The target was a HEAT repeat domain-containing protein from Methanomicrobiales, possibly a single domain of it. Its site was a helical surface combining tryptophans and aliphatic side chains with a glutamate and several arginines.

Target sequence: MSYMDIENLSMDELLKLLRHREIEIRWRAARALGSCGGDAVNPLIARLYDDDQNVRMLSIWSLGRIGDKRAIGPISRALHDPDTMIQIASEGALSRLRRS

Starting nanobody: EVQLVESGGGLVEAGGSLRLSCVASGLRVEDYLMAWFRQVPGQEREFVSHITPITGRIYYADSVKGRFTISRDNAKNAMYLQMNELKPDDTAVYYCAALEFDFFGFNPGSPNNFWGQGTQVTVSS

Predicted structure:
Amino acid sequence: MSYMDIENLSMDELLKLLRHREIEIRWRAARALGSCGGDAVNPLIARLYDDDQNVRMLSIWSLGRIGDKRAIGPISRALHDPDTMIQIASEGALSRLRRS
Amino acid sequence: EVQLVESGGGLVEAGGSLRLSCVASGLRVEDYLMAWFRQVPGQEREFVSHITPITGRIYYADSVKGRFTISRDNAKNAMYLQMNELKPDDTAVYYCAALEFDFFGFNPGSPNNFWGQGTQVTVSS
């Protein structure tokens, strides 16, 4: 699979790529999920509980980009994540959601 | 239209204090990462301090920690920087910024950020 094809993958395939070993692929998947609209919201919320901090961070970012207010409650819990990167991502995503 | 207006700069002797203000219009200060940067002519802008939008977490550059205090007043839609124990090395134009969250967090280089025009702080020896 080439980098040029990631944006055309299904939502389920994109969600799997959030834990891909290569960081560039993870970022492209998160960007594509952020463009999927409301159907990606609940699957991304479920990934806020993933044990991989990269999956949690990218899911928060994607939810902030989608802008669906269903994510506010779940991301507000992530403000208390022990990982500082997750806390900061939650700050950013919530500020976008509050303005959308 | 978004505007950030800094004030409170001036000339002060080393060891003195100044309080900078940043008043915002067209945005709410609690909705952005509000930050102070400073710049000496011919050098890149230097991070000074920021306060995060939701929880109000505060961070300082090592060079100012313990001497500077950032605060936010949501009712006045303003941010402040109390600068104590000023040194000649603190001489710079100080900028208020409202930083947008992007893919890599809060990026000062993002074109979606808002900046004030700056206020001069000059610390004499």

All structures and binding effects here were predicted by a model, and experiments might show something different. Numbering is sequential along each chain, with no antibody scheme applied. Every change was made in the nanobody, on the running best, which was initially the starting design.

## Mutant 1: position 31

Asp31→Asn was predicted to be unfavorable for binding. In CDR1, Asp31 had formed a salt bridge with target Arg98 and rested against Arg99. The mutant could not be placed reliably, but losing that charge pair may have mattered in this sequence.

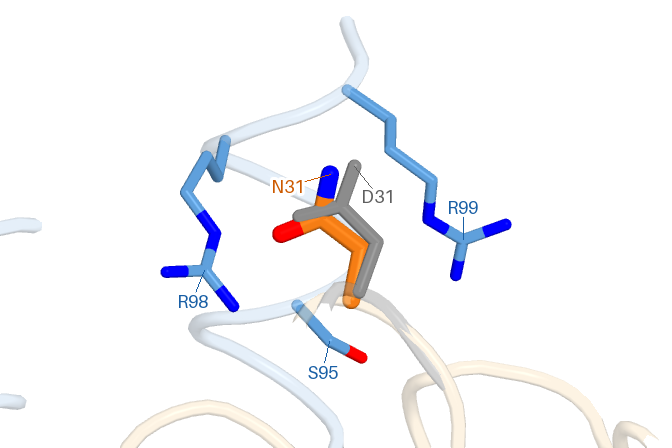
Asp31→Asn overlaid on the earlier pose, with the old side chain gray, the new one orange, and target Ser95, Arg98 and Arg99 blue. Here and below, any dashes link polar atoms that lie close in one sampled model; some don't hold up in repeat predictions, and the text doesn't count them.

## Mutant 2: CDR2 and CDR3

Once Ile54→Phe/Phe101→Trp/Asp102→Glu/Phe103→His was in the sequence, predicted affinity was lower. Ile54 had touched target Glu91 and Leu94, while the three CDR3 residues all met target Trp61. Extra bulk or the more polar histidine may have spoiled the fit, but no dependable structure showed how.

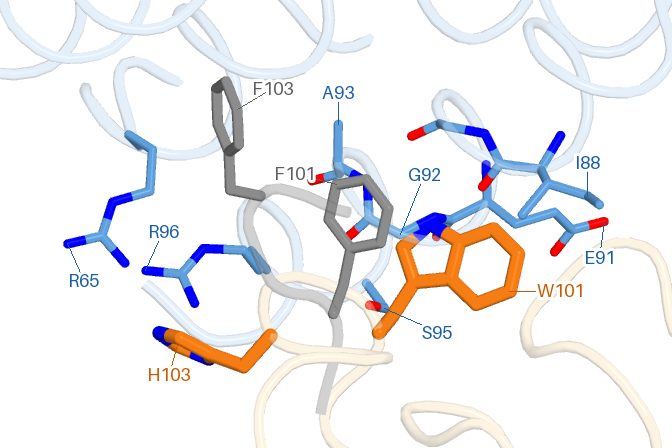
Phe101→Trp/Phe103→His overlaid on the earlier pose, near target Arg65, Ile88, Gly92 and Arg96.

## Mutant 3: CDR2 and position 100

Versus the running best, Thr52→Met/Ile54→Leu/Arg57→Lys/Glu100→Asp was predicted to be the weaker binder. Thr52 and Ile54 had engaged target Glu91, Arg57 had hydrogen-bonded to target Leu79 and Gln87, and Glu100 had paired with target Arg96 and Arg99. Shorter side chains at 57 and 100 might not reach their partners, though the pose was uncertain and no change was isolated.

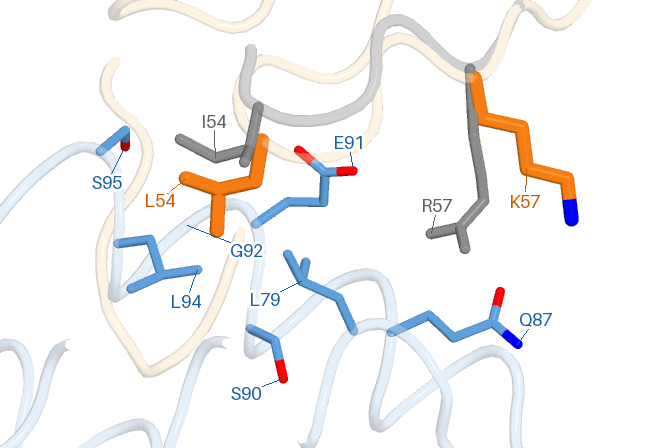
Ile54→Leu/Arg57→Lys overlaid on the earlier pose, near target Leu79, Gln87, Glu91 and Leu94.

## Mutant 4: position 106

The binder was changed by Phe106→Pro, and modelled binding was impaired. This CDR3 ring had lain against target Ile88 and Gly92. Proline offers less surface and constrains the backbone, either of which could explain why no clear pose emerged.

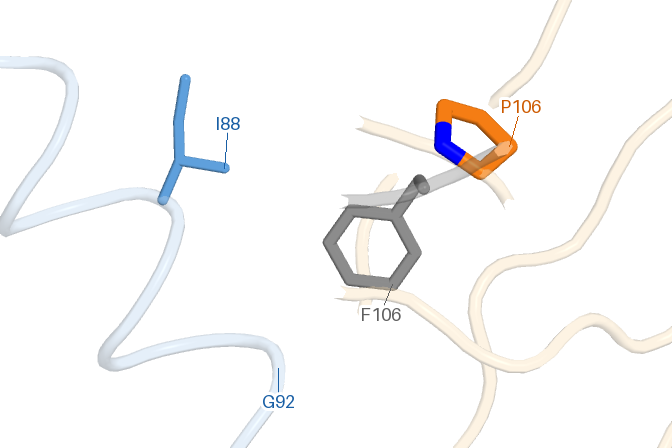
Phe106→Pro beside target Ile88 and Gly92.

## Mutant 5: position 107

Asn107→Arg left predicted binding about as it was. Neither residue kept a steady hold on the target from this CDR3 position, so the added charge presumably had little to act on. The change was not kept.

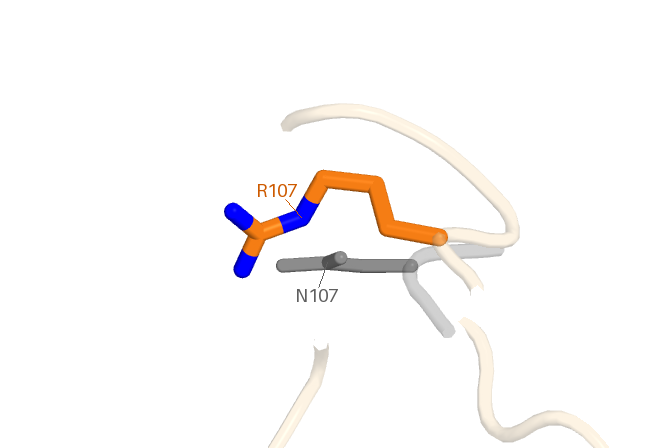
Asn107→Arg, with no target residue close enough to draw.

## Mutant 6: position 106

Phe106→Ile was computed to be unfavorable. Isoleucine preserved hydrophobicity, but in this version of CDR3 it perhaps could not replace the ring's contact with target Ile88 and Gly92. Its own placement was unresolved.

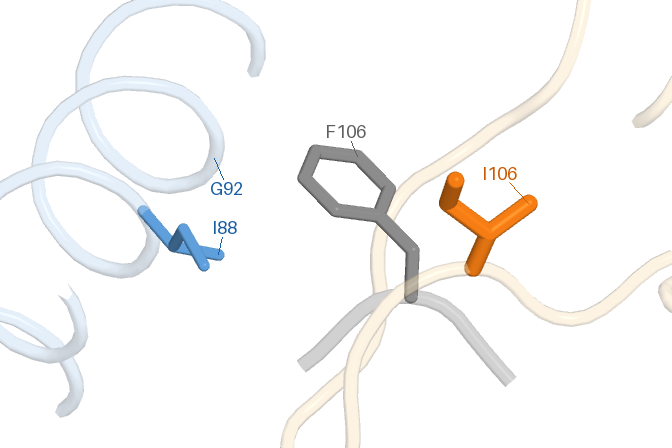
Phe106→Ile beside target Ile88 and Gly92.

## Mutant 7: position 101

With Phe101→Leu in the sequence, expected affinity was lower. Phe101 had nestled against target Trp61, Ala89 and Gly92. The smaller, nonaromatic leucine may have filled that space poorly, although no trustworthy pose confirmed this.

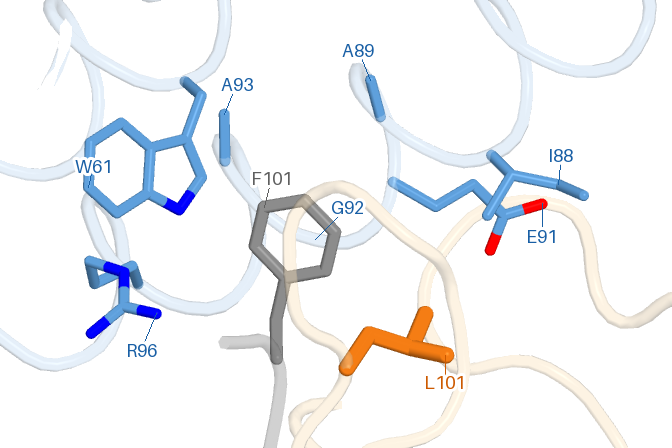
Phe101→Leu among target Trp61, Ile88, Ala89 and Gly92.

## Mutant 8: all three loops

Against the running best, still the starting design, Asp31→Asn/Thr52→Met/Phe101→Ile/Phe103→Ile was predicted to be the stronger binder. Asn31 replaced the salt bridge to target Arg98 with a hydrogen bond and added a backbone bond to Arg99. Met52 lay against target Glu91 without threonine's hydrogen bond.

Ile101 left target Trp61 and Ala89 for Ile88 and Glu91, stayed over Gly92, and gained a backbone hydrogen bond to Arg96. Ile103 retained target Trp27, Leu58 and Trp61 but not Ala30. Elsewhere, binder Tyr32 lost its bond to target Arg99, and binder Phe106 left target Ile88.

A reseated CDR3 may explain the gain, but no single change could be credited. All four were carried forward, including one that had been unfavorable alone.

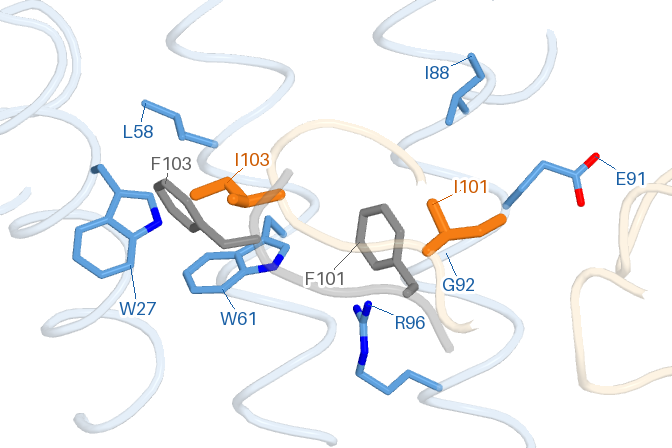
Phe101→Ile/Phe103→Ile with target Trp27, Leu58, Trp61, Ile88 and Arg96.

## Mutant 9: position 101

The change Ile101→Leu was followed by a large impairment of modelled binding. Ile101 had fitted against target Ile88, Glu91 and Gly92, whereas the mutant had no convincing pose. Since the two residues are isomers, the position of the branch probably mattered.

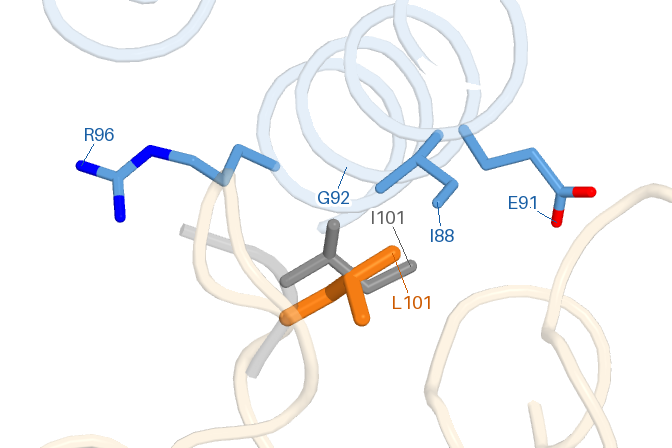
Ile101→Leu near target Ile88, Glu91, Gly92 and Arg96.

## Mutant 10: all three loops

Met34→Val/Pro53→Lys/Ile101→Phe/Ile103→Phe greatly weakened predicted binding. Met34 had made no lasting target contact, while Pro53 had sat against target Glu91 and Ser95. Losing the rigid proline or restoring both CDR3 rings could have disturbed the loops, but without a reliable structure the cause stayed open.

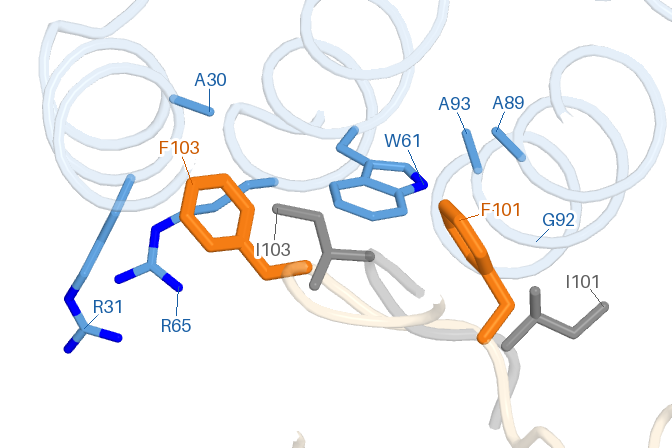
Ile101→Phe/Ile103→Phe near target Ala30, Trp61, Ala89 and Gly92.

## Mutant 11: position 106

Phe106→Ile was predicted to be favorable, and it was kept. In the running best, Phe106 no longer held the target steadily, and isoleucine restored contact with target Ile88. The same change had hurt in mutant 6, plausibly because there it removed a ring that was still contributing. A rejected change can thus deserve another test after its neighbors change.

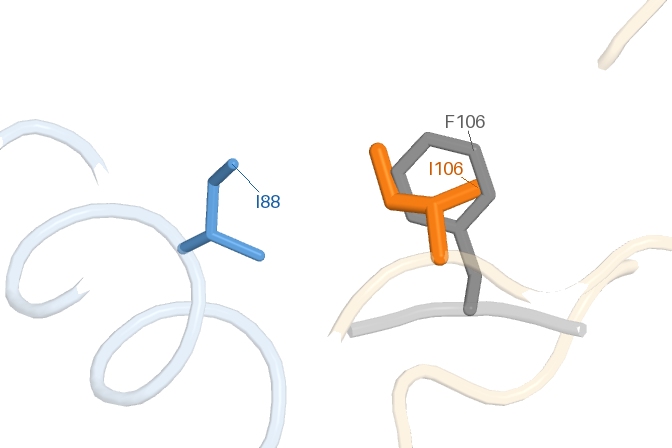
Phe106→Ile beside target Ile88.

## Mutant 12: position 104

Once Phe104→Asp was in CDR3, computed affinity was higher. Both residues leaned on target Trp27, and the new contacts appeared elsewhere. Binder Asp102 gained a hydrogen bond to target Trp61 and a salt bridge to Arg96, while binder Tyr32 recovered its bond to target Arg99. The benefit therefore seemed indirect, perhaps arising from how the loop settled. This mutant became the running best.

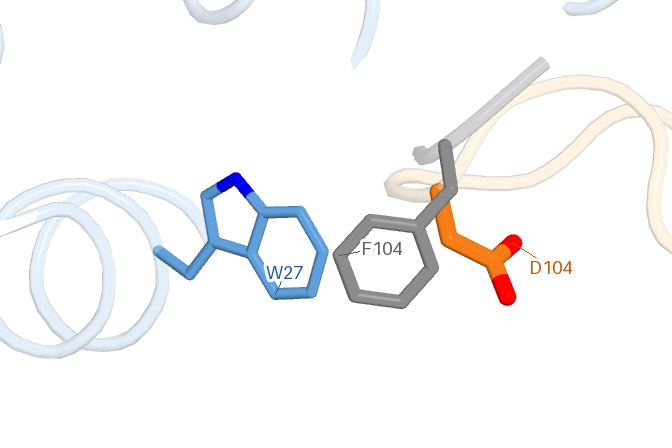
Phe104→Asp beside target Trp27.

## Mutant 13: all three loops

Versus the running best, Tyr32→Gln/Ile54→Lys/Ile101→Asn/Ile106→Val was modelled as a far weaker binder. Tyr32 had bonded to target Arg99, and the three isoleucines had covered the target helix from Ile88 to Ser95. Making them polar or smaller probably eroded that packing, though the new contacts could not be established.

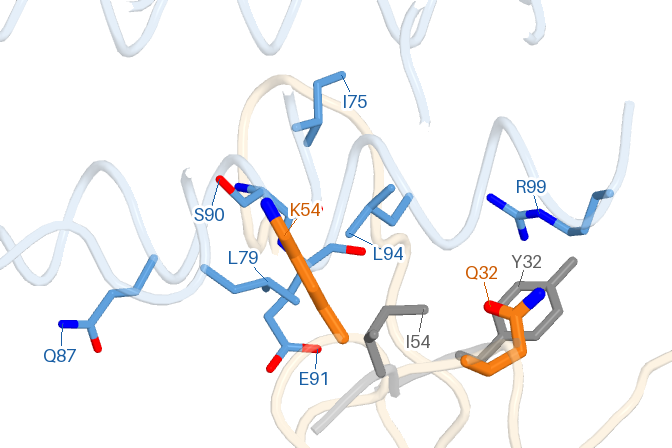
Tyr32→Gln/Ile54→Lys overlaid on the earlier pose, near target Leu79, Glu91, Leu94 and Arg99.

## Mutant 14: position 103

The binder received Ile103→Phe, and predicted binding was severely impaired. The ring touched the same target residues, Trp27, Leu58 and Trp61. However, binder Asp102 lost its salt bridge to target Arg96, and binder Ile106 came off target Ile88. Accommodating the larger side chain apparently displaced other parts of CDR3.

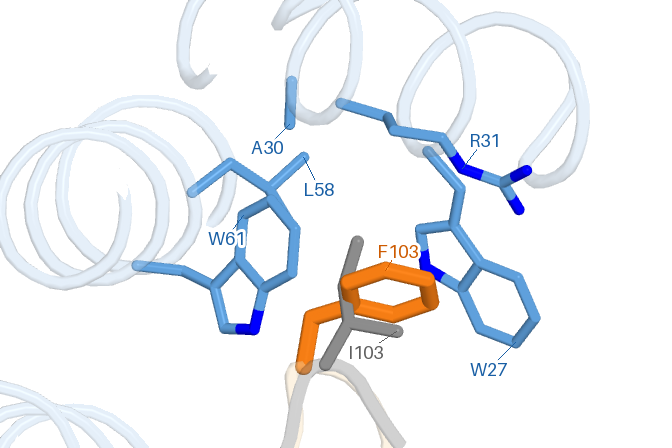
Ile103→Phe among target Trp27, Leu58 and Trp61.

## Mutant 15: position 102

Asp102→Gln weakened modelled binding. Aspartate had bonded to both target Trp61 and Arg96, which the longer, neutral glutamine only grazed. Binder Tyr32 also lost its bond to target Arg99. A short, negatively charged side chain seemed suited to serving both partners.

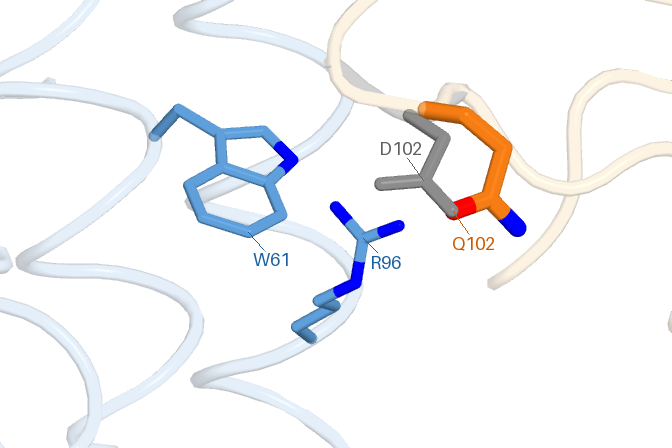
Asp102→Gln with target Trp61 and Arg96.

## Mutant 16: position 31

Asn31→Asp had essentially no predicted effect, so asparagine stayed. Aspartate remained against target Arg99 but lost the hydrogen bond to Arg98 without restoring the original salt bridge. That may be why the charge offered no advantage here, unlike in the starting design.

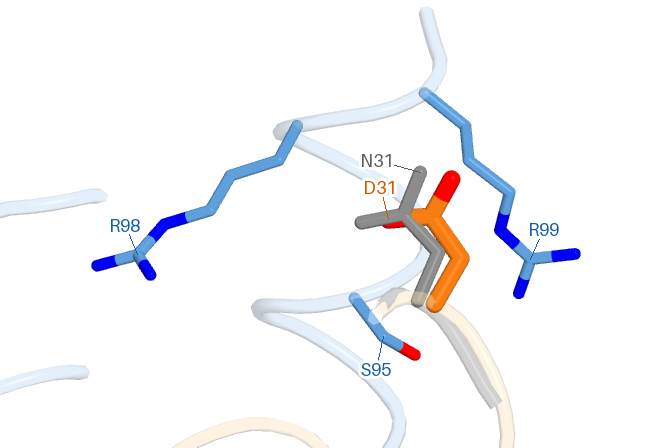
Asn31→Asp near target Ser95, Arg98 and Arg99.

## Mutant 17: all three loops

With Glu30→Asp/Arg57→Lys/Asp102→Ser/Ile103→Met in place, expected affinity was lower. Asp30 added a salt bridge to target Arg98, and Met103 kept isoleucine's partners. But Lys57 and Ser102 merely brushed target Gln87 and Trp61, respectively, and the salt bridge from position 102 was gone. Binder Tyr32 also lost its hydrogen bond, and Ile106 its packing. Together these losses probably outweighed the new charge pair.

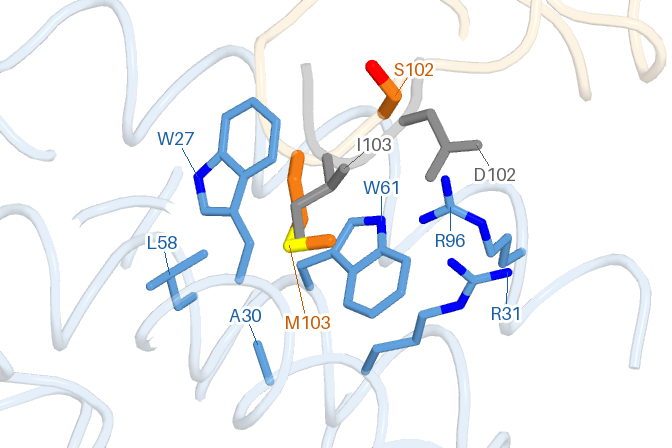
Asp102→Ser/Ile103→Met near target Trp27, Leu58, Trp61 and Arg96.

## Mutant 18: position 106

Compared with the running best, Ile106→Glu was predicted to bind far more weakly. Isoleucine had supplied a nonpolar partner for target Ile88. No credible pose emerged for glutamate, whose charge would likely be costly to bury there.

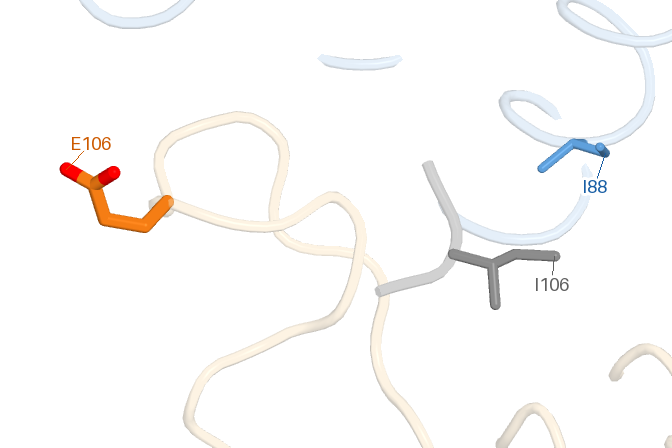
Ile106→Glu overlaid on the earlier pose, beside target Ile88.

## What the predictions favored

The overall best was mutant 12, carrying Asp31→Asn/Thr52→Met/Phe101→Ile/Phe103→Ile/Phe104→Asp/Phe106→Ile. It was predicted to bind far better than the starting design, with a confidently modelled interface.

Final sequence: EVQLVESGGGLVEAGGSLRLSCVASGLRVENYLMAWFRQVPGQEREFVSHIMPITGRIYYADSVKGRFTISRDNAKNAMYLQMNELKPDDTAVYYCAALEIDIDGINPGSPNNFWGQGTQVTVSS

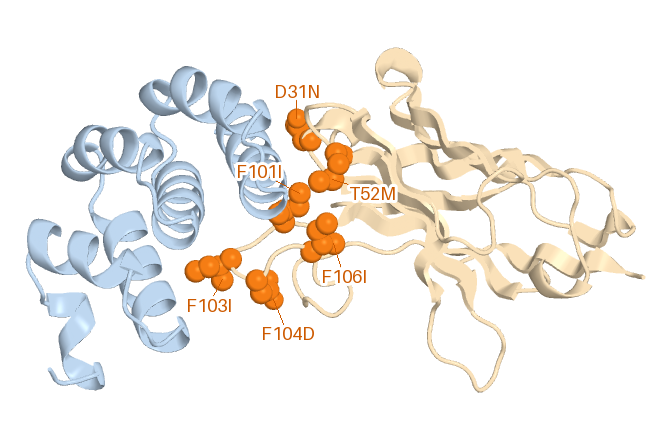
The final complex, with the target pale blue, the binder pale orange, and side chains differing from the start as orange spheres.

In the final CDR3, the predictions favored compact, branched hydrophobic side chains: Ile101 and Ile106 against target Ile88, and Ile103 against target Trp27, Leu58 and Trp61. Acids complemented this core, with Glu100 pairing with target Arg96 and Arg99, and Asp102 linking target Trp61 and Arg96. Aspartate was also preferred to phenylalanine at binder position 104.

The other loops supplied support, mostly from positions not tested singly. Binder residues 52 to 55 enclosed target Glu91, binder Arg57 reached target Gln87, and CDR1 hydrogen-bonded to target Arg98 and Arg99.

With this arrangement, the predictions argued against leucine at binder position 101, phenylalanine at 103, a neutral replacement at 102 and a negative charge at 106. Preferences at 31 and 106 shifted with the surrounding sequence, so the favored residues are best treated as a set.